Designing a minibinder against an Aquabacterium Ni/Fe hydrogenase

This site mixes groups with opposite needs. A tryptophan and several leucines offer surfaces to bury, while nearby acids and arginines are costly to shield from water without a polar partner. A 72-residue helical minibinder has to accommodate both.

Target sequence: MSLWDQPPDRAPLLVIAIGNPARGDDGIGPALADRLQAWLASQPSTLSDQIEVLTTMQLSAEDVLDLTDRTHVLVIDAQATPSPHPAWTAVTAAPEGPAWTSHHLTPAHLLSLHARLLQAPPPPCTVLSVPGSDFTLGAPLSEAARLQVDLAWRALQAWLAPQLAHPANTALSP

Starting binder: SSDDDEKIIKLLEILINFLFEVLPDLIRMIQQGADEDEIQEFISRAIDTIIALIERHERHNEEREEEEEERR

Structure prediction before any mutation:
Amino acid sequence: MSLWDQPPDRAPLLVIAIGNPARGDDGIGPALADRLQAWLASQPSTLSDQIEVLTTMQLSAEDVLDLTDRTHVLVIDAQATPSPHPAWTAVTAAPEGPAWTSHHLTPAHLLSLHARLLQAPPPPCTVLSVPGSDFTLGAPLSEAARLQVDLAWRALQAWLAPQLAHPANTALSP
Amino acid sequence: SSDDDEKIIKLLEILINFLFEVLPDLIRMIQQGADEDEIQEFISRAIDTIIALIERHERHNEEREEEEEERR
């Protein structure tokens, strides 16, 4: 089926925000997903139909089925390692087989599992890592994390802008 | 129809490939002397994953059908 004549079956960009909002700065991913979804709701359908947003506390084996028919996958995750700002990383499938029983699949292992279960190459994948500092159960986002979410949101908008202005609708890390 | 058959065949291929992930690990557990509780937990997780794969596959097909109806 030609893409020139019909809209795509799925949004070409999938955003997966990982995090547990009940564990302090692990709520960074969900917070960014909320901002992105609110922003998409204010956009025309020609733009909002290009991006699908999913939130999960952890990656699981069945999540491979959300990766099909995507031009690009962006994963948003909190990072416990100190950093002055959010970071972008291109991810490839892990060279060794994934531990499908893991409750905490990495993006690289998810891509590898996709290749094995779907017998097809996974989509290109990028991780936006956002620094958190306080992951205490029951805590809200720390003040430092709220500032990092603001930085990440601006970076995400800047990352999205060129994809949304181009007819090819291709998302690449700067 | 051939579209429905294709969806079923694709699901079966995914489940077969998943069993190829599961069965070597299960055999290894048995060979290494895992107790009944350990084996039962492993099988329970495999069944949960199979169910999750089936449900996610069905949700994807339902979303495609809804989008096609809206375009009509």

All structures and binding effects here come from modelling, and none is an experimental measurement. Each design edits the binder and is compared with the baseline, the best design so far, which changes only where stated.

1. What does F18L do in the first helix? It is predicted to be neutral. Leucine lies against target Trp100 and Leu117 just as phenylalanine does, suggesting that this contact needs no aromatic ring.

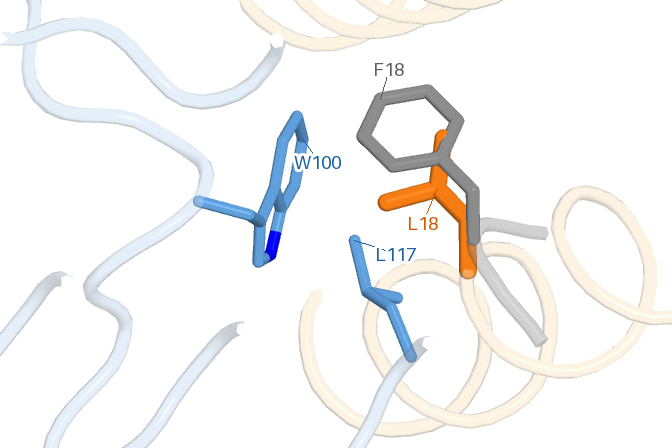
F18L beside target Trp100 and Leu117, with the old side chain gray, the new one orange and target residues blue. Throughout, dashed lines are the polar contacts of just the one model drawn; the description keeps to bonds found in a majority of the models.

2. How does K10N/D25E/R56Q fare? It ranks worse. In the second helix, binder Arg56 forms salt bridges with target Asp63 and Asp66, which glutamine trades for a hydrogen bond to the backbone of target Glu62. The lost charge is a plausible cause, though the other edits also remove faint contacts with target Leu118 and Trp100.

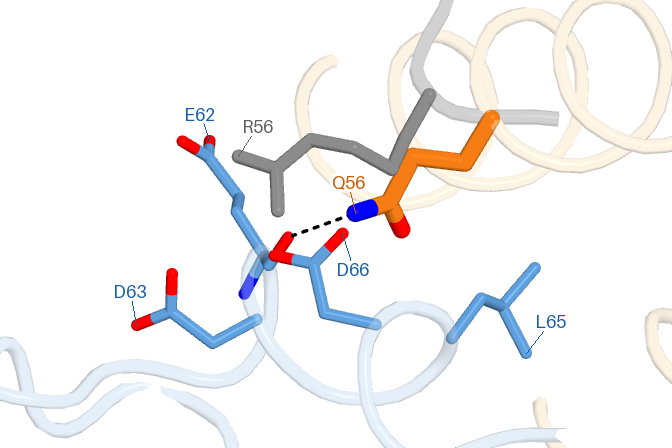
R56Q with target Glu62, Asp63, Leu65 and Asp66.

3. What about K10I/R56K? Predicted affinity is essentially unchanged. Binder Lys56, still positive, keeps both salt bridges. Binder Ile10 reaches target Trp4, but the pair brings no net gain.

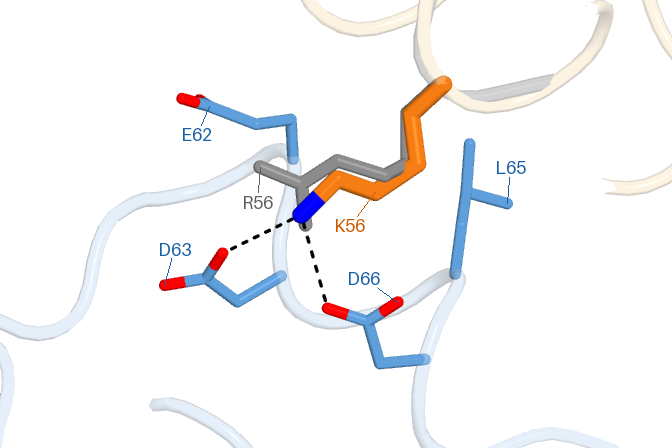
R56K with target Glu62, Asp63, Leu65 and Asp66.

4. How does the second helix respond to F42K/A52I? The pair is strongly disfavored by the calculation, which finds no reliable binding arrangement. In the baseline, binder Phe42 covers target Trp100 and Thr101, and binder Ala52 meets target Glu62. Either charge near the tryptophan or bulk near the glutamate could be responsible.

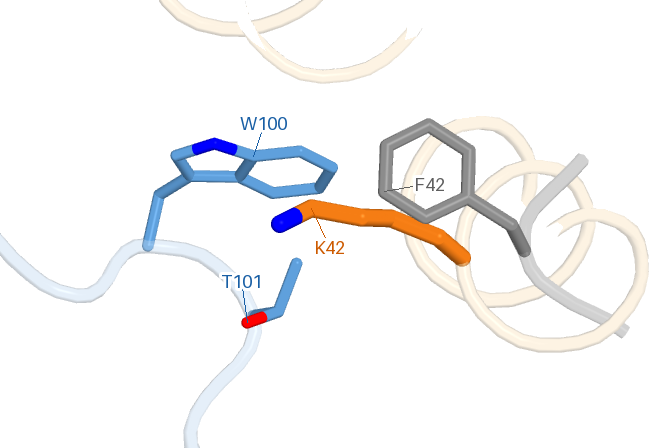
F42K with target Trp100 and Thr101.

5. What follows from E21F/R45T? It ranks about the same. Binder Phe21, in the first helix, gives up glutamate's salt bridge to target Arg116 but spreads over target Pro98, Trp100 and Leu113. Binder Thr45, in the second, loses arginine's hydrogen bonds to target Thr101 and His103 while touching Trp100. New packing may offset the lost polar bonds.

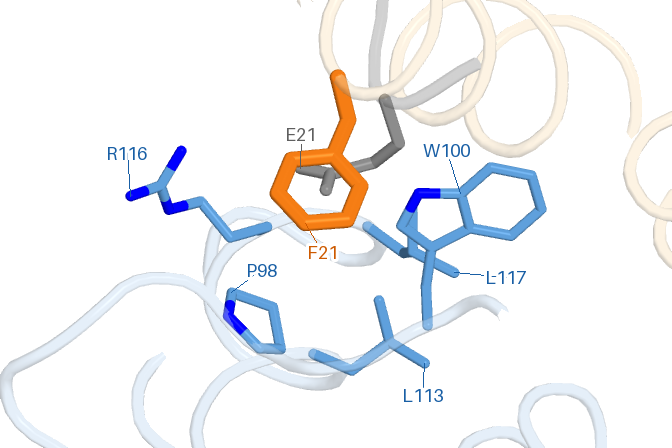
E21F with target Pro98, Trp100, Leu113, Arg116 and Leu117.

6. What does the charge reversal E67R do near the binder's C-terminus? It is predicted to strengthen binding and becomes the baseline. Glutamate only grazes target Asp9, whereas arginine hydrogen-bonds to its backbone. Replacing a negative charge near this acidic loop residue probably helps too.

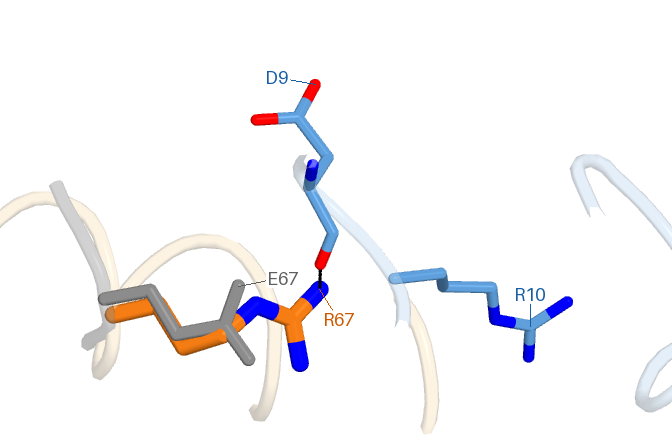
E67R with target Asp9 and Arg10.

7. How do the two lysines of R45K/R56K compare? They are predicted to be neutral. Binder Lys56 again pairs with both target aspartates. Binder Lys45 loses the hydrogen bond to the backbone of target Thr101, suggesting that this bond contributes little.

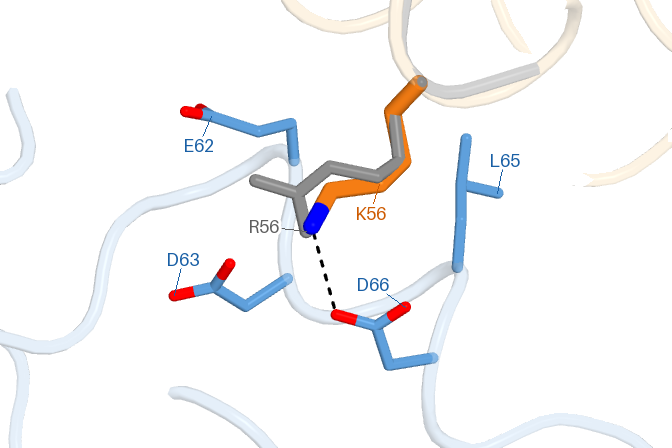
R56K with target Glu62, Asp63, Leu65 and Asp66.

8. Where does V22F/R56N rank? Far worse. Binder Phe22 contacts target Trp100 as valine does, while binder Asn56 exchanges both salt bridges for a hydrogen bond to the backbone of target Glu62. Binder Glu63 also comes close to the like-charged target Glu52. The result echoes design 2, although the larger ring may share responsibility.

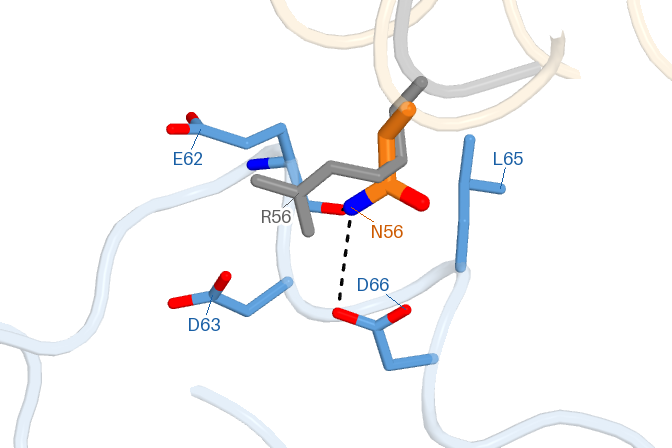
R56N with target Glu62, Asp63, Leu65 and Asp66.

9. What happens with L53M, midway along the second helix? Predicted affinity decreases. Methionine retains leucine's contacts with target Glu62 and Leu65 and adds Ala61, so the contacts alone do not explain the drop. Leucine's branched, less flexible shape may simply fit better.

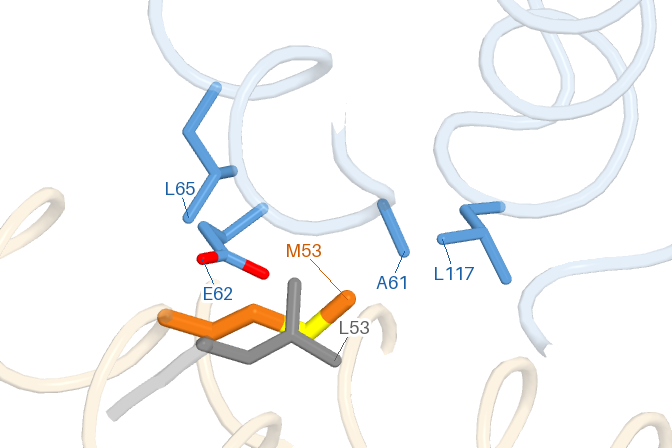
L53M with target Ala61, Glu62, Leu65 and Leu117.

10. How does E21L/T49L perform? Its rank hardly moves. Binder Leu21 gives up target Arg116 and Leu113 but reaches Trp100. In the second helix, binder Leu49 turns threonine's glancing contacts with target Ala61 and Trp100 into fuller ones and adds Glu62. Gains and losses may cancel.

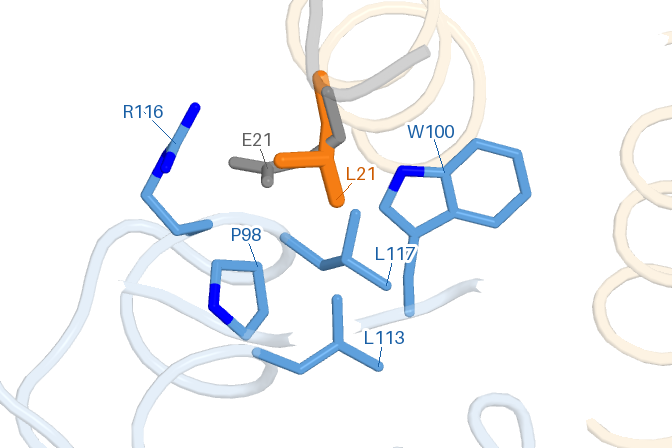
E21L with target Pro98, Trp100, Leu113, Arg116 and Leu117.

11. What is the effect of E21K/A46L/A52L? It is predicted to weaken binding sharply, and the complex cannot be modelled with confidence. Binder Lys21 could repel target Arg116, and the leucines could crowd target Trp100 and Glu62, which the baseline meets with small alanines. These possibilities cannot be separated.

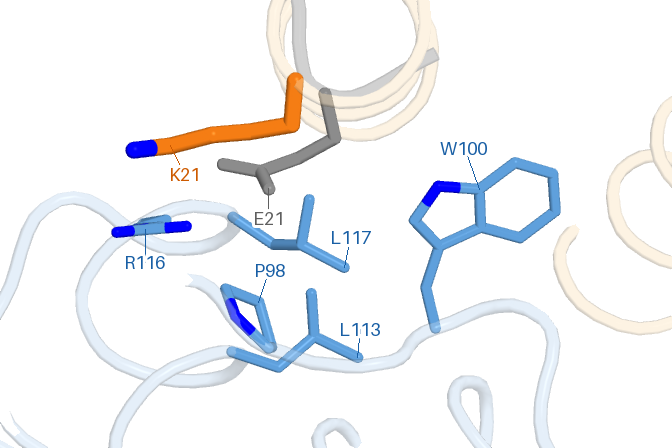
E21K, overlaid on the baseline pose, with target Pro98, Trp100, Leu113, Arg116 and Leu117.

12. And L53N? This single edit is predicted to be strongly deleterious, leaving the binder's placement uncertain. Asparagine is near leucine in size but polar, and less inclined to form helices. It probably makes a poor partner for target Leu65.

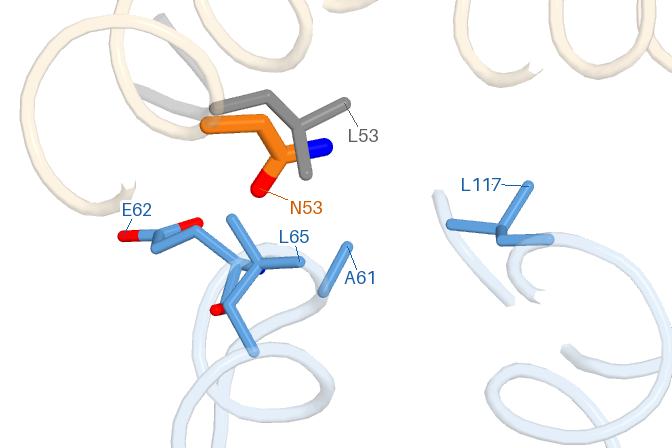
L53N, overlaid on the baseline pose, with target Ala61, Glu62, Leu65 and Leu117.

13. What comes of R45T/L53Y/R71L? It ranks far worse and yields no dependable complex. Binder Tyr53 puts a large ring where leucine meets target Leu65, and binder Leu71 cannot keep arginine's salt bridge to target Asp9. R45T is tolerated within design 5, so the other two edits are likelier causes.

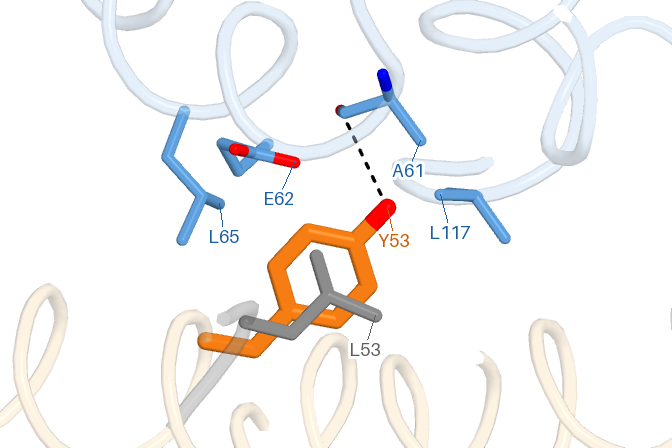
L53Y with target Ala61, Glu62, Leu65 and Leu117.

14. How does the calculation treat V22A/L53R? It strongly disfavors the pair, again without settling on a binding mode. Binder Ala22 offers target Trp100 less surface than valine. Binder Arg53 might in principle pair with target Glu62, but it also brings length and charge next to Leu65. Either edit could be at fault.

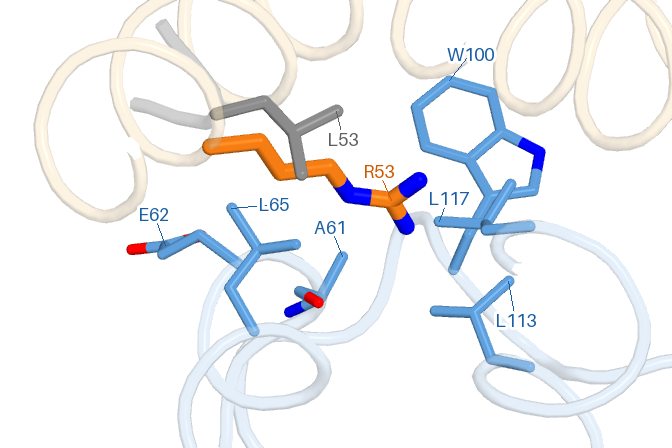
L53R, overlaid on the baseline pose, with target Ala61, Glu62, Leu65, Trp100, Leu113 and Leu117.

15. What does E21I/R45Q bring? Predicted affinity increases, and both edits join the baseline. Binder Ile21 rests against target Pro98 and Arg116 without the salt bridge, and binder Gln45 only brushes target Trp100 and Thr101. The contacts do not explain the gain, though removing two charges may make the area around the tryptophan easier to bury.

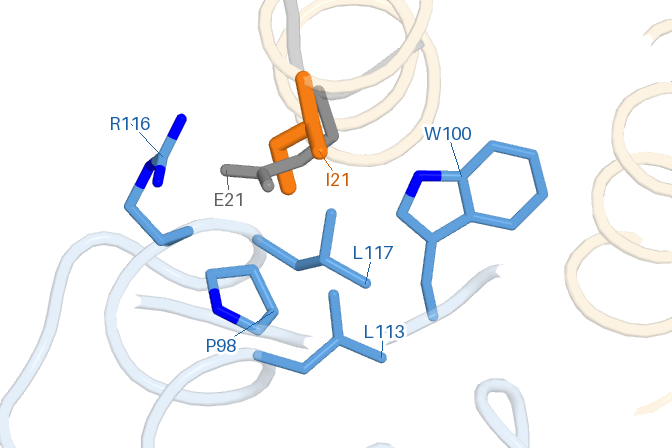
E21I with target Pro98, Trp100, Leu113, Arg116 and Leu117.

16. Where does T49V/R56K stand? About level with the baseline. Binder Val49 sits more firmly against target Ala61 and Trp100 than threonine does, and binder Lys56 preserves the salt bridges. As in design 10, extra nonpolar contact here comes with no net benefit.

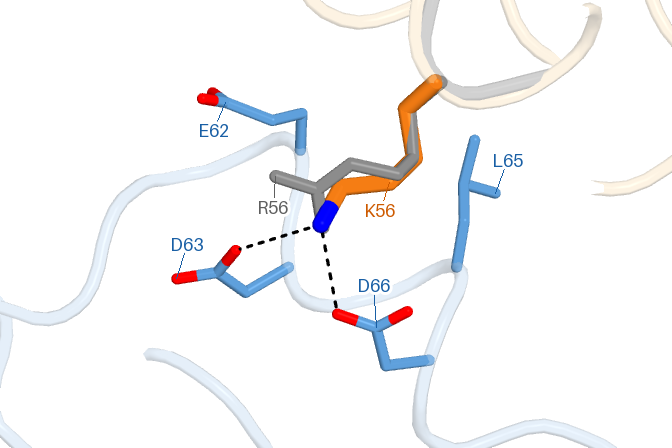
R56K with target Glu62, Asp63, Leu65 and Asp66.

17. How does L11F/I21L/N61M fare? It is predicted to be beneficial and becomes the baseline. In the first helix, binder Phe11 reaches target Leu65, where leucine makes no lasting contact, and binder Leu21 adds target Trp100 to Pro98 and Arg116. Binder Met61, like the asparagine it replaces, stays off the interface. Broader nonpolar coverage may outweigh the lost contacts of binder Asp25 with target Trp100 and binder His60 with target Arg10, but no single edit can be credited.

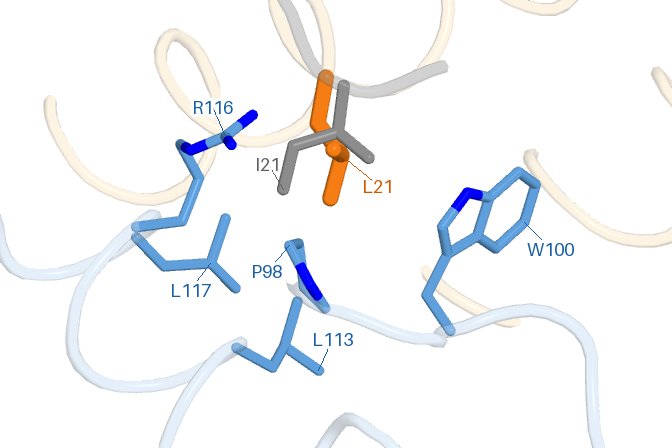
I21L with target Pro98, Trp100, Leu113, Arg116 and Leu117.

Design 17 is the best overall. It carries L11F/E21L/R45Q/N61M/E67R relative to the start, ranks far better than that design, and has a confidently predicted interface.

Final binder: SSDDDEKIIKFLEILINFLFLVLPDLIRMIQQGADEDEIQEFISQAIDTIIALIERHERHMEEREEREEERR

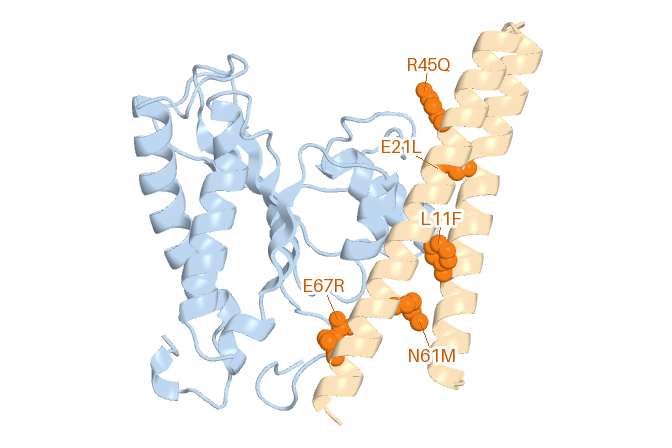
The final complex, with the target pale blue, the binder pale orange and side chains that differ from the start as orange spheres.

For this target, the predictions favor a nonpolar face bordered by positive charge. Binder Phe18, Leu21, Val22, Phe42, Ala46 and Thr49 surround target Trp100, while binder Phe11, Ile14 and Leu53 cover target Leu65. Binder Ile14 and Phe18 also meet target Leu117, whose backbone accepts a hydrogen bond from binder Asn17. Position 53 appears the most exacting, since every design that replaces its leucine ranks lower. Position 18 accepts leucine, and position 21 does well with isoleucine or leucine when position 45 is glutamine.

At the acidic edge, the calculation favors arginine or lysine at binder position 56, facing target Asp63 and Asp66, and arginine at 67, beside target Asp9. It argues against polar or bulky replacements at binder position 53 and neutral amides at 56. Lysine at 21 or 42, larger residues at 46 or 52, and changes to Val22 or Arg71 also merit caution, although those warnings, like the one for position 56, rest on combined edits.